The target was a STAS-like domain-containing protein from Flavobacterium, and the sequence used may represent just one domain of it. Its binding site spanned several helices and the neighbouring loops.

Target sequence: MNVKMLSFGSSLSSRLKGREVFNIIKPDVLASDLLVLDFEGINLMTLSFGTELFDSLNYNGKENIEIINANQKIESIIKFCMTNLKPVLA

The starting design, a helical minibinder of 89 residues: NDEEERRDVRRDARDALRFLESPEFRKFFGDDAREAYDEVLELLKKNIDKLSPSQLERISDAVDEFFNGASDGDYDELKEKFLEILGLQ

Predicted starting complex, target first:
């Protein structure tokens, strides 16, 4: 599954937007083994957007995520978000 | 769900403060300018449980603006913003 994040806008901000993006992609993400998030053309991503998106993916059991075309600042935010995931209850 | 949203806003502010101390942030802004805001950062951490949802959101926004901005990282501006959020300016 390849998701072009630019289809949601070039600036990815707010927790609400992160939740909306997850809800849009959720059926396809859960039906596939590998998720590729393509950040080509993304100029900005906030911590709250990233935290909500990656927590939602993790809570729903998505393990195989690949990030491509992210600029260095966006990569740093993603790394931070993936390091600080909410625990999933057993 | 207003209680879940309030907890999420507080968590976002805590994550923003943790991000300021992280290797991921330090990669772009270095340790040499950190002294400019260490005292204010400690005040924020000490008082974060007392802050309103609006203050917490402003903390997150200030960190996001600072990190994503085109600036050379004027830590004095970030410090002054935090003081304003705390009501100390």
């Amino acid at each position: 599954m390849n998701v072009k994040m630019l289809s949601f806008g070039s600036s990815l901000s707010s927790r609400l937007k992160g939740r909306e993006v997850f809800n849009i992609i959720k059926p396809d993400v859960l039906a596939s083994d590998l998720l590729v998030l393509d950040f080509e053309g993304i100029n900005l991503m906030t911590l709250s957007f990233g935290t909500e998106l990656f927590d939602s993916l993790n809570y729903n059991g998505k393990e195989n995520i690949e990030i491509i075309n992210a600029n260095q600042k966006i990569e740093s935010i993603i790394k931070f978000c993936m390091t600080n995931l909410k625990p999933v209850l057993a | 769900n207003d209680e879940e949203e309030r907890r999420d806003v507080r968590r976002d502010a805590r994550d923003a403060l943790r991000f300021l101390e992280s290797p991921e942030f330090r990669k772009f802004f270095g340790d040499d300018a950190r002294e400019a805001y260490d005292e204010v950062l400690e005040l924020l951490k000490k008082n974060i449980d007392k802050l309103s949802p609006s203050q917490l959101e402003r903390i997150s926004d200030a960190v996001d603006e600072f990190f994503n901005g085109a600036s050379d990282g004027d830590y004095d501006e970030l410090k002054e913003k935090f003081l304003e959020i705390l009501g100390l300016q």

On the target, L44, M45, L47, I77 and F80 offered hydrophobic surface, interspersed with polar T46, S76 and N84, while R15, R19, K73, K79 and K86 supplied positive charge. All structures here were computer models, and the effects on binding were predicted from them, not measured. Each round mutated the best design so far, called the reference, and was compared with it.

Round 1 made E4R, near the start of the binder's first helix, and predicted affinity increased. The glutamate had no lasting contact with the target, and the arginine lay near target R19. Like charges would ordinarily repel, so the contacts did not explain the gain. E4R was carried forward.

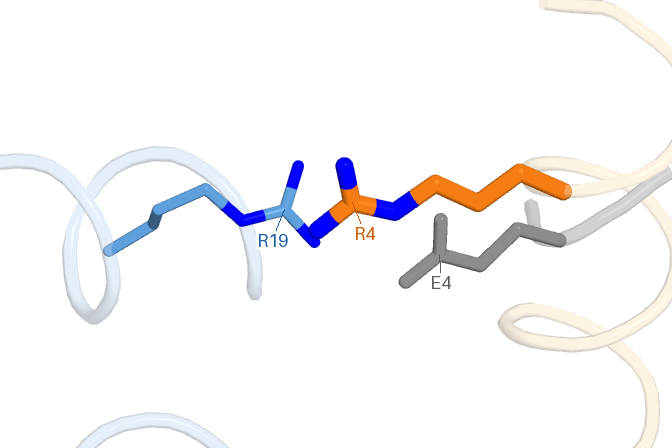
E4R beside target R19, with the old side chain in gray, the new one in orange and the target in blue. In every panel, a dashed line is a polar contact in that particular model; the description keeps to bonds found in a majority of the models.

In round 2, E24V in the second helix made the modelled interaction much weaker. The glutamate had rested against target S76, K79 and F80, whereas valine reached only S76. A short, branched side chain probably could not span this surface, despite being more hydrophobic. E24 stayed.

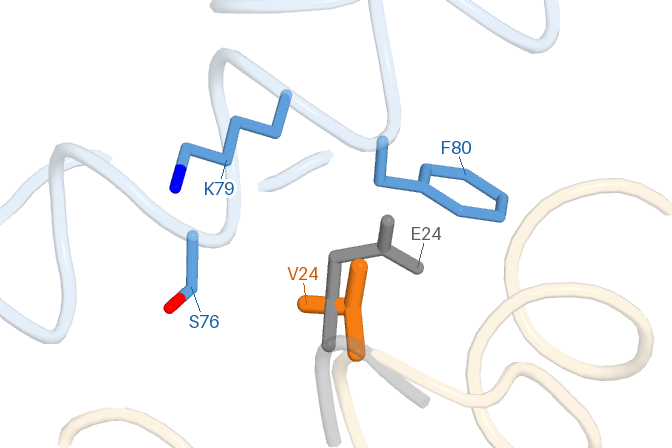
E24V with target S76, K79 and F80.

Round 3 tried R11Y in the first helix, and predicted affinity decreased. The arginine had sat near the positive charges of target R15 and K86, but also formed a salt bridge with target E52. Tyrosine kept only the contact with K86, and salt bridges from binder E5 and D8 to target R15 and R19 disappeared. Those losses may have outweighed any relief from repulsion.

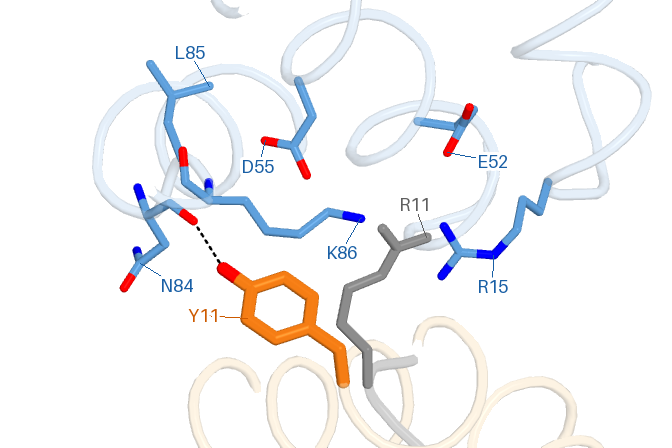
R11Y among target R15, E52, D55 and K86.

Round 4 paired K27Q in the second helix with F29L in the following loop, and the modelled interaction weakened sharply. Glutamine turned a glancing contact with target S76 into a hydrogen bond, while leucine lost the phenylalanine's light touch on target K73. The ring may have supported the binder's own loop, but this round could not separate the mutations. Neither was kept.

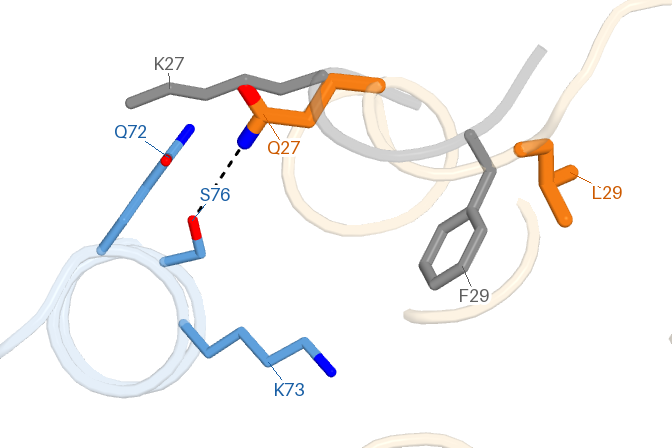
K27Q and F29L near target Q72, K73 and S76.

With R18K in the first helix and N68Y in the fourth, round 5 increased predicted affinity. Lysine lay against target F80, as arginine had. The asparagine had contacted only target L44, whereas tyrosine reached L44, M45, K73 and I74 and hydrogen-bonded to the M45 backbone. A large ring with a polar tip suits such a mix of nonpolar surface and exposed backbone, making N68Y the likelier contributor, though it was never tested alone. Both mutations entered the reference.

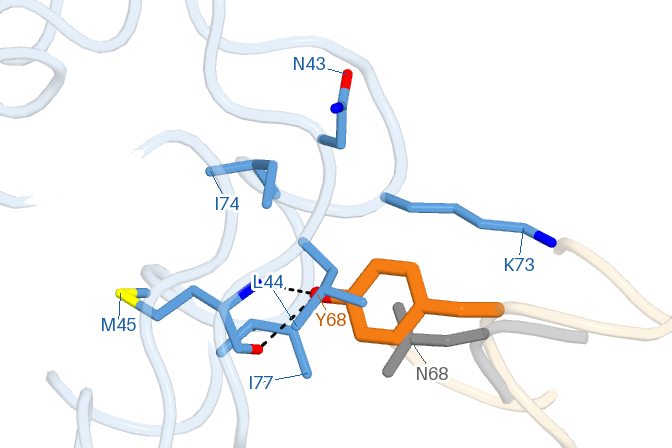
N68Y with target L44, M45, K73, I74 and I77.

Round 6 introduced E42K in the third helix and left predicted affinity essentially unchanged. Neither side chain made a persistent contact with the target, so the charge reversal was probably too remote to matter. The reference kept E42.

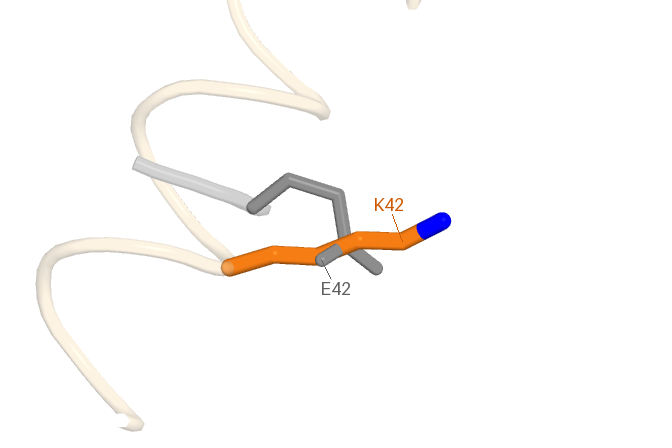
E42K, with no target residue near enough to be drawn.

After K18H in round 7, the modelled interaction was about as strong as before. Histidine preserved the contact with target F80 and added a hydrogen bond to target N84, while binder K27 lost its bond to target S76. The rearranged contacts apparently brought no net benefit, and lysine remained.

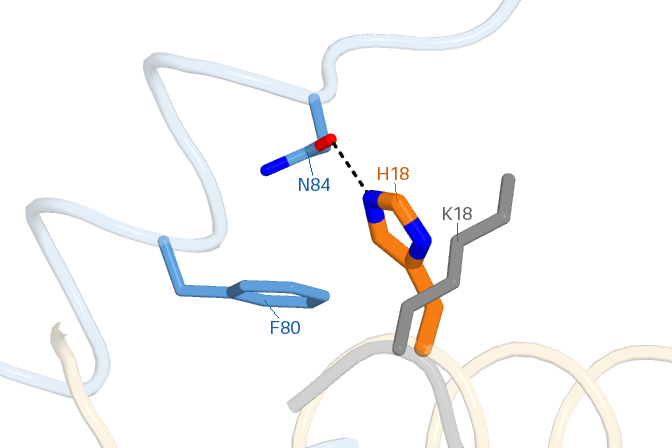
K18H next to target F80 and N84.

Round 8 tested R11F, which lowered predicted affinity. Phenylalanine removed the positive charge near target R15 and K86, but only grazed R15. Since tyrosine had also fared poorly, a rigid aromatic ring seemed ill suited to this position, and removing the charge was evidently not enough.

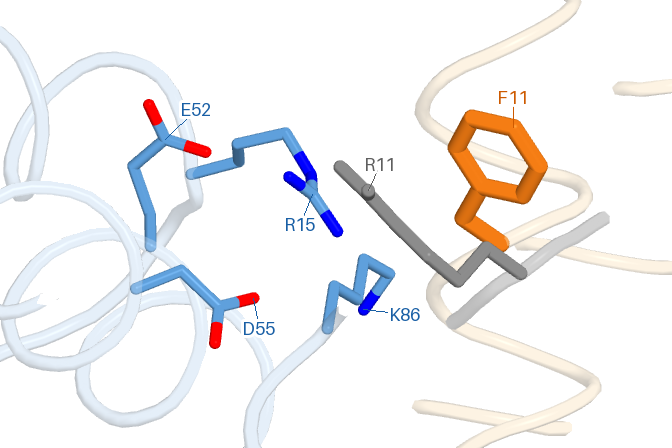
R11F with target R15, E52, D55 and K86.

Round 9 tested R11L, and the modelled interaction got stronger. Leucine also removed the like charge, but settled against target R15, and nearby binder D15 gained salt bridges to target R15 and K86. The carbon stem of an arginine can serve as a packing surface, and leucine plausibly fitted it better than either ring. R11L joined the reference.

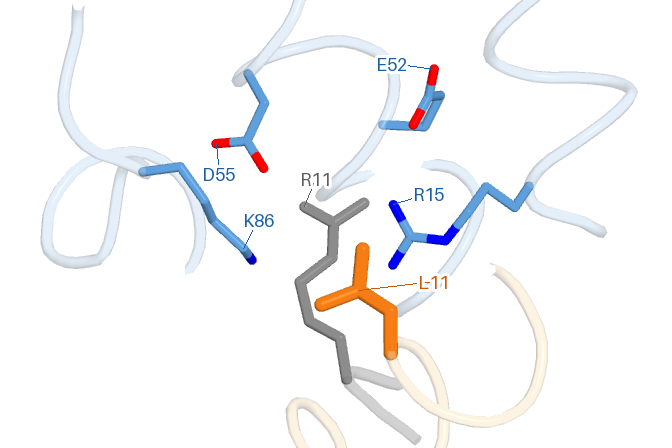
R11L with target R15, E52, D55 and K86.

Round 10 combined K18S and K27Y, with no appreciable change in predicted affinity. Serine still contacted target F80, and tyrosine exchanged the lysine's faint contact with target S76 for an equally faint one with Q72. Neither lysine appeared essential, but the pair of mutations offered no advantage and was dropped.

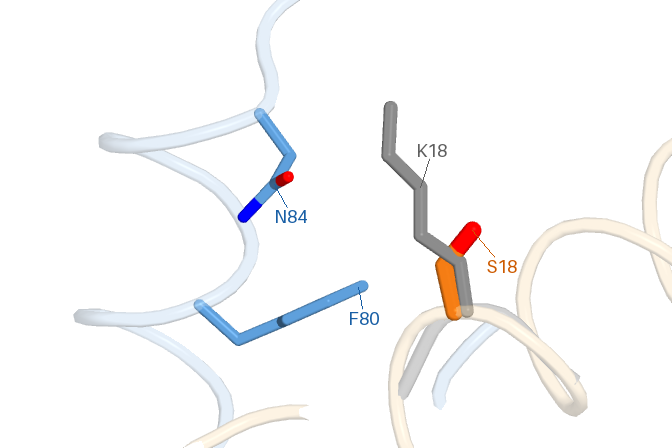
K18S beside target F80 and N84.

In round 11, A16E in the first helix caused a large decrease in predicted affinity. The alanine had just brushed target L47, and the mutant could not be placed reliably on the target, leaving no new contacts to interpret. A longer, charged side chain may have been hard to accommodate beside that hydrophobic residue.

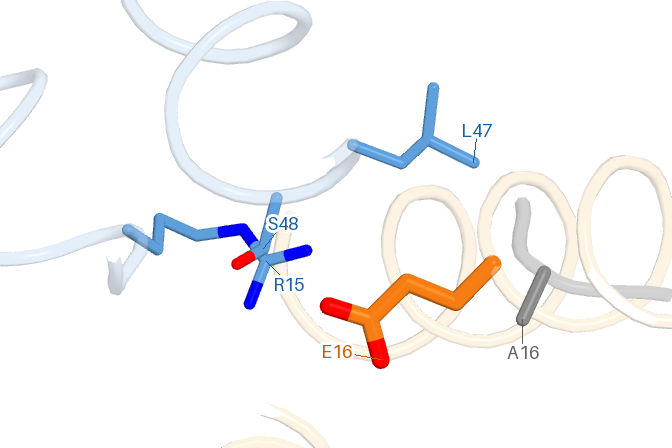
A16E near target R15, L47 and S48.

Round 12 brought D64S into the fourth helix, and the modelled interaction became weaker. Aspartate had sat against target T46 and hydrogen-bonded to the backbone of target L47, while serine only skimmed both. A carboxylate is a good partner for an exposed backbone amide, and serine was probably too short to take over that role. D64 was retained.

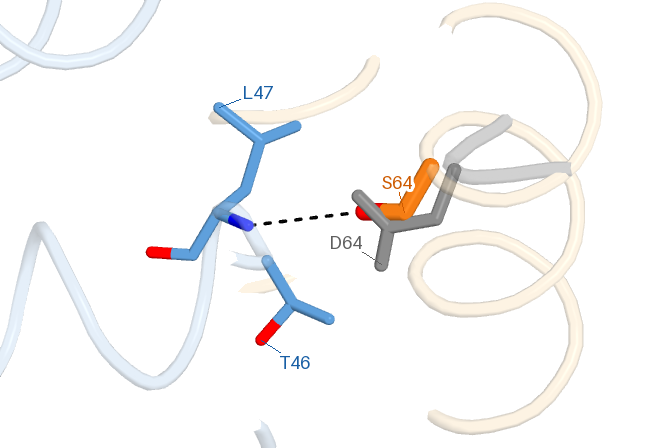
D64S facing target T46 and L47.

Round 13 made D12S in the first helix and Q89N at the binder's C terminus, and predicted affinity rose. The aspartate's salt bridge to target R15 and contact with target S48 gave way to a serine hydrogen bond to R15. Binder K18 also gained a hydrogen bond to target N84. Binder residue 89 made no sustained contact in either form, which pointed to D12S without isolating it, and the contacts did not make clear why giving up a salt bridge should help. Both mutations were carried forward.

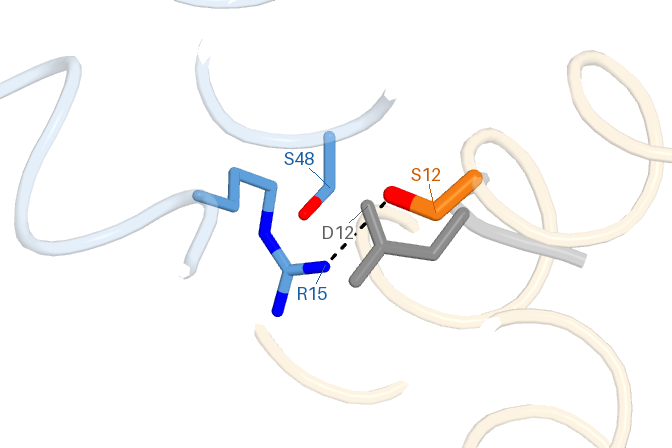
D12S with target R15 and S48.

When round 14 combined K27Q with F67H in the fourth helix, the modelled interaction weakened. Binder residue 27 remained in marginal contact with target S76. Histidine preserved the phenylalanine's contacts with target K73 and I77, and added hydrogen bonds to S76 and the K73 backbone, while binder E24 lost its backbone bond to S76. Burying a more polar ring may have cost more than the new bonds returned. The pair was discarded.

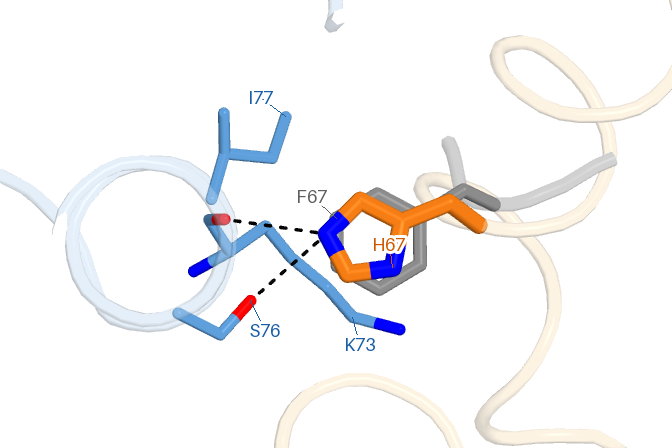
F67H against target K73, S76 and I77.

Round 15 tried F25Y in the second helix, and predicted affinity fell steeply. The phenylalanine had only a slight contact with target S76, and the tyrosine variant gave no dependable model of the complex. If the ring pointed mainly into the binder's core, an added hydroxyl could have disturbed the packing that positioned this helix.

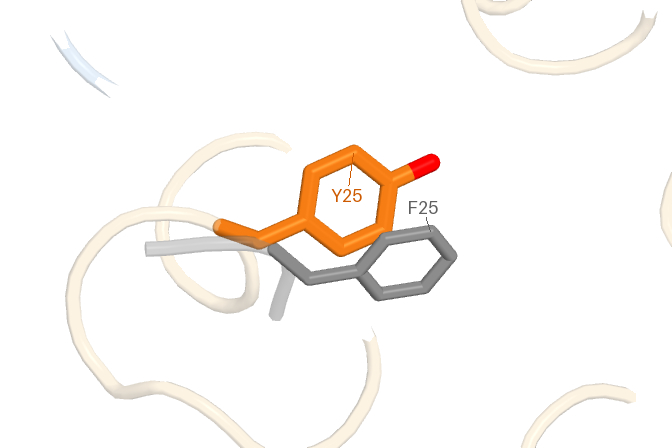
F25Y, with no target residue close enough to appear.

Round 16 placed K18P in the first helix, and the modelled interaction became far weaker. Lysine had contacted target F80 and hydrogen-bonded to target N84, but with proline the binding arrangement was uncertain. Because arginine, histidine and serine had all been accommodated here, the likely problem was the backbone: proline lacks the amide hydrogen needed to continue a helix.

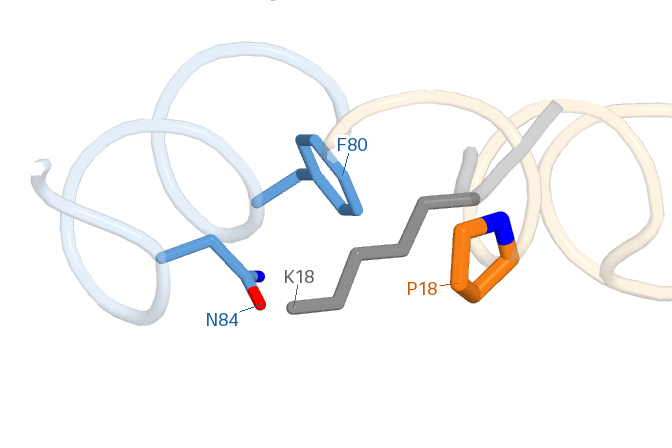
K18P alongside target F80 and N84.

Round 17 coupled V9A in the first helix with S22K in the loop after it, and predicted affinity dropped greatly. Valine had lightly touched target R15, and serine had lain against target F80. No trustworthy placement emerged for the mutant. Alanine may have weakened the binder's internal packing, or lysine may have crowded F80, but neither could be singled out.

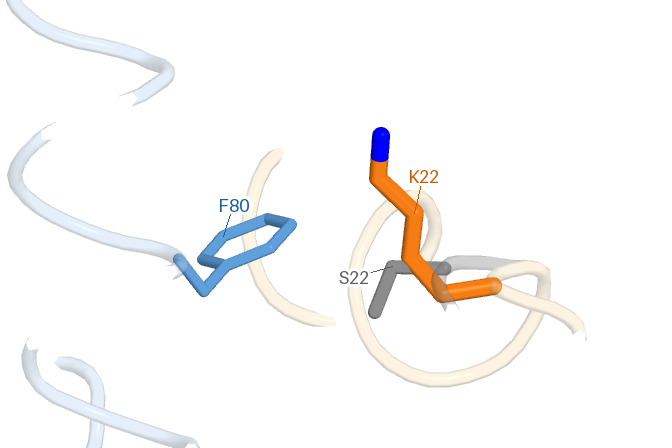
S22K beside target F80.

In round 18, L11G weakened the modelled interaction considerably. In this reference the leucine only grazed target L89, and glycine made no stable contact at all. Binder D15 lost its salt bridge to target K86, and binder R7 came near that same positive charge. The small loss of direct contact seemed insufficient as an explanation, and glycine's tendency to loosen helices probably contributed. L11 stayed.

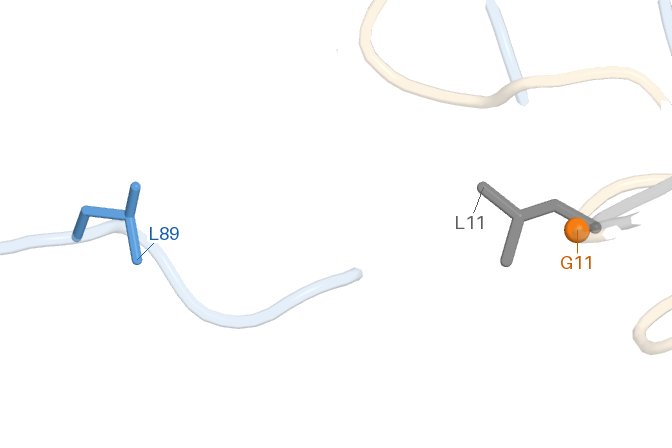
L11G near target L89.

Round 19 made K27Q alone, and predicted affinity held about level. Glutamine formed a hydrogen bond with target S76, which lysine had scarcely reached, but the mutation was not kept. Its neutrality suggested that F29L and F67H had driven the losses in rounds 4 and 14, although round 4 had used an earlier reference.

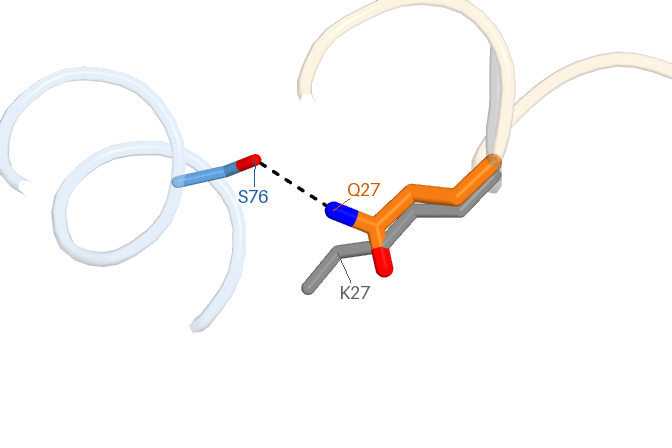
K27Q with target S76.

The best design overall came from round 13 and carried E4R, R11L, D12S, R18K, N68Y and Q89N. Its predicted affinity was much higher than that of the starting design, and its interface was modelled with confidence.

Final sequence: NDERERRDVRLSARDALKFLESPEFRKFFGDDAREAYDEVLELLKKNIDKLSPSQLERISDAVDEFFYGASDGDYDELKEKFLEILGLN

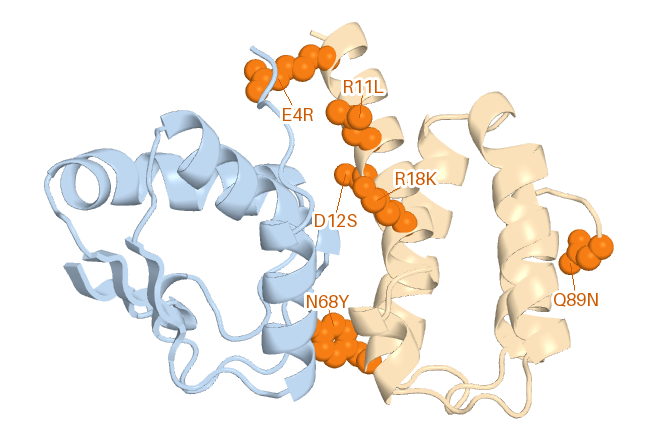
The whole final complex, with the target in pale blue, the binder in pale orange and the side chains that differ from the start as orange spheres.

Taken together, the predictions favored a binder that covered the target's nonpolar surface with aromatic side chains. Binder F19 lay on target L47, I77 and F80, binder F28 and F67 gathered around target K73, and binder Y68 covered target L44 and M45 while bonding to the backbone. Around these, the models preferred polar residues with sufficient reach: binder E24 across target S76, K79 and F80, and binder D64 at the backbone of target L47. Toward target R15, R19 and K86, the favored arrangement combined acidic D8 and D15 with a small hydrogen-bonding residue at binder position 12 and an aliphatic, helix-forming leucine at 11. Arginine was preferred to glutamate at binder position 4 for unclear reasons.

Binder positions 18, 27 and 42 tolerated some variation. The predictions argued against aromatic rings or glycine at 11, proline at 18, shorter side chains at 24 and 64, and added bulk or polarity at A16 and F25. Less directly, they supported keeping F29 and F67 and avoiding V9A with S22K. An extra hydrogen bond alone did not reliably raise predicted affinity, and several residues that hardly met the target were among the costliest to change.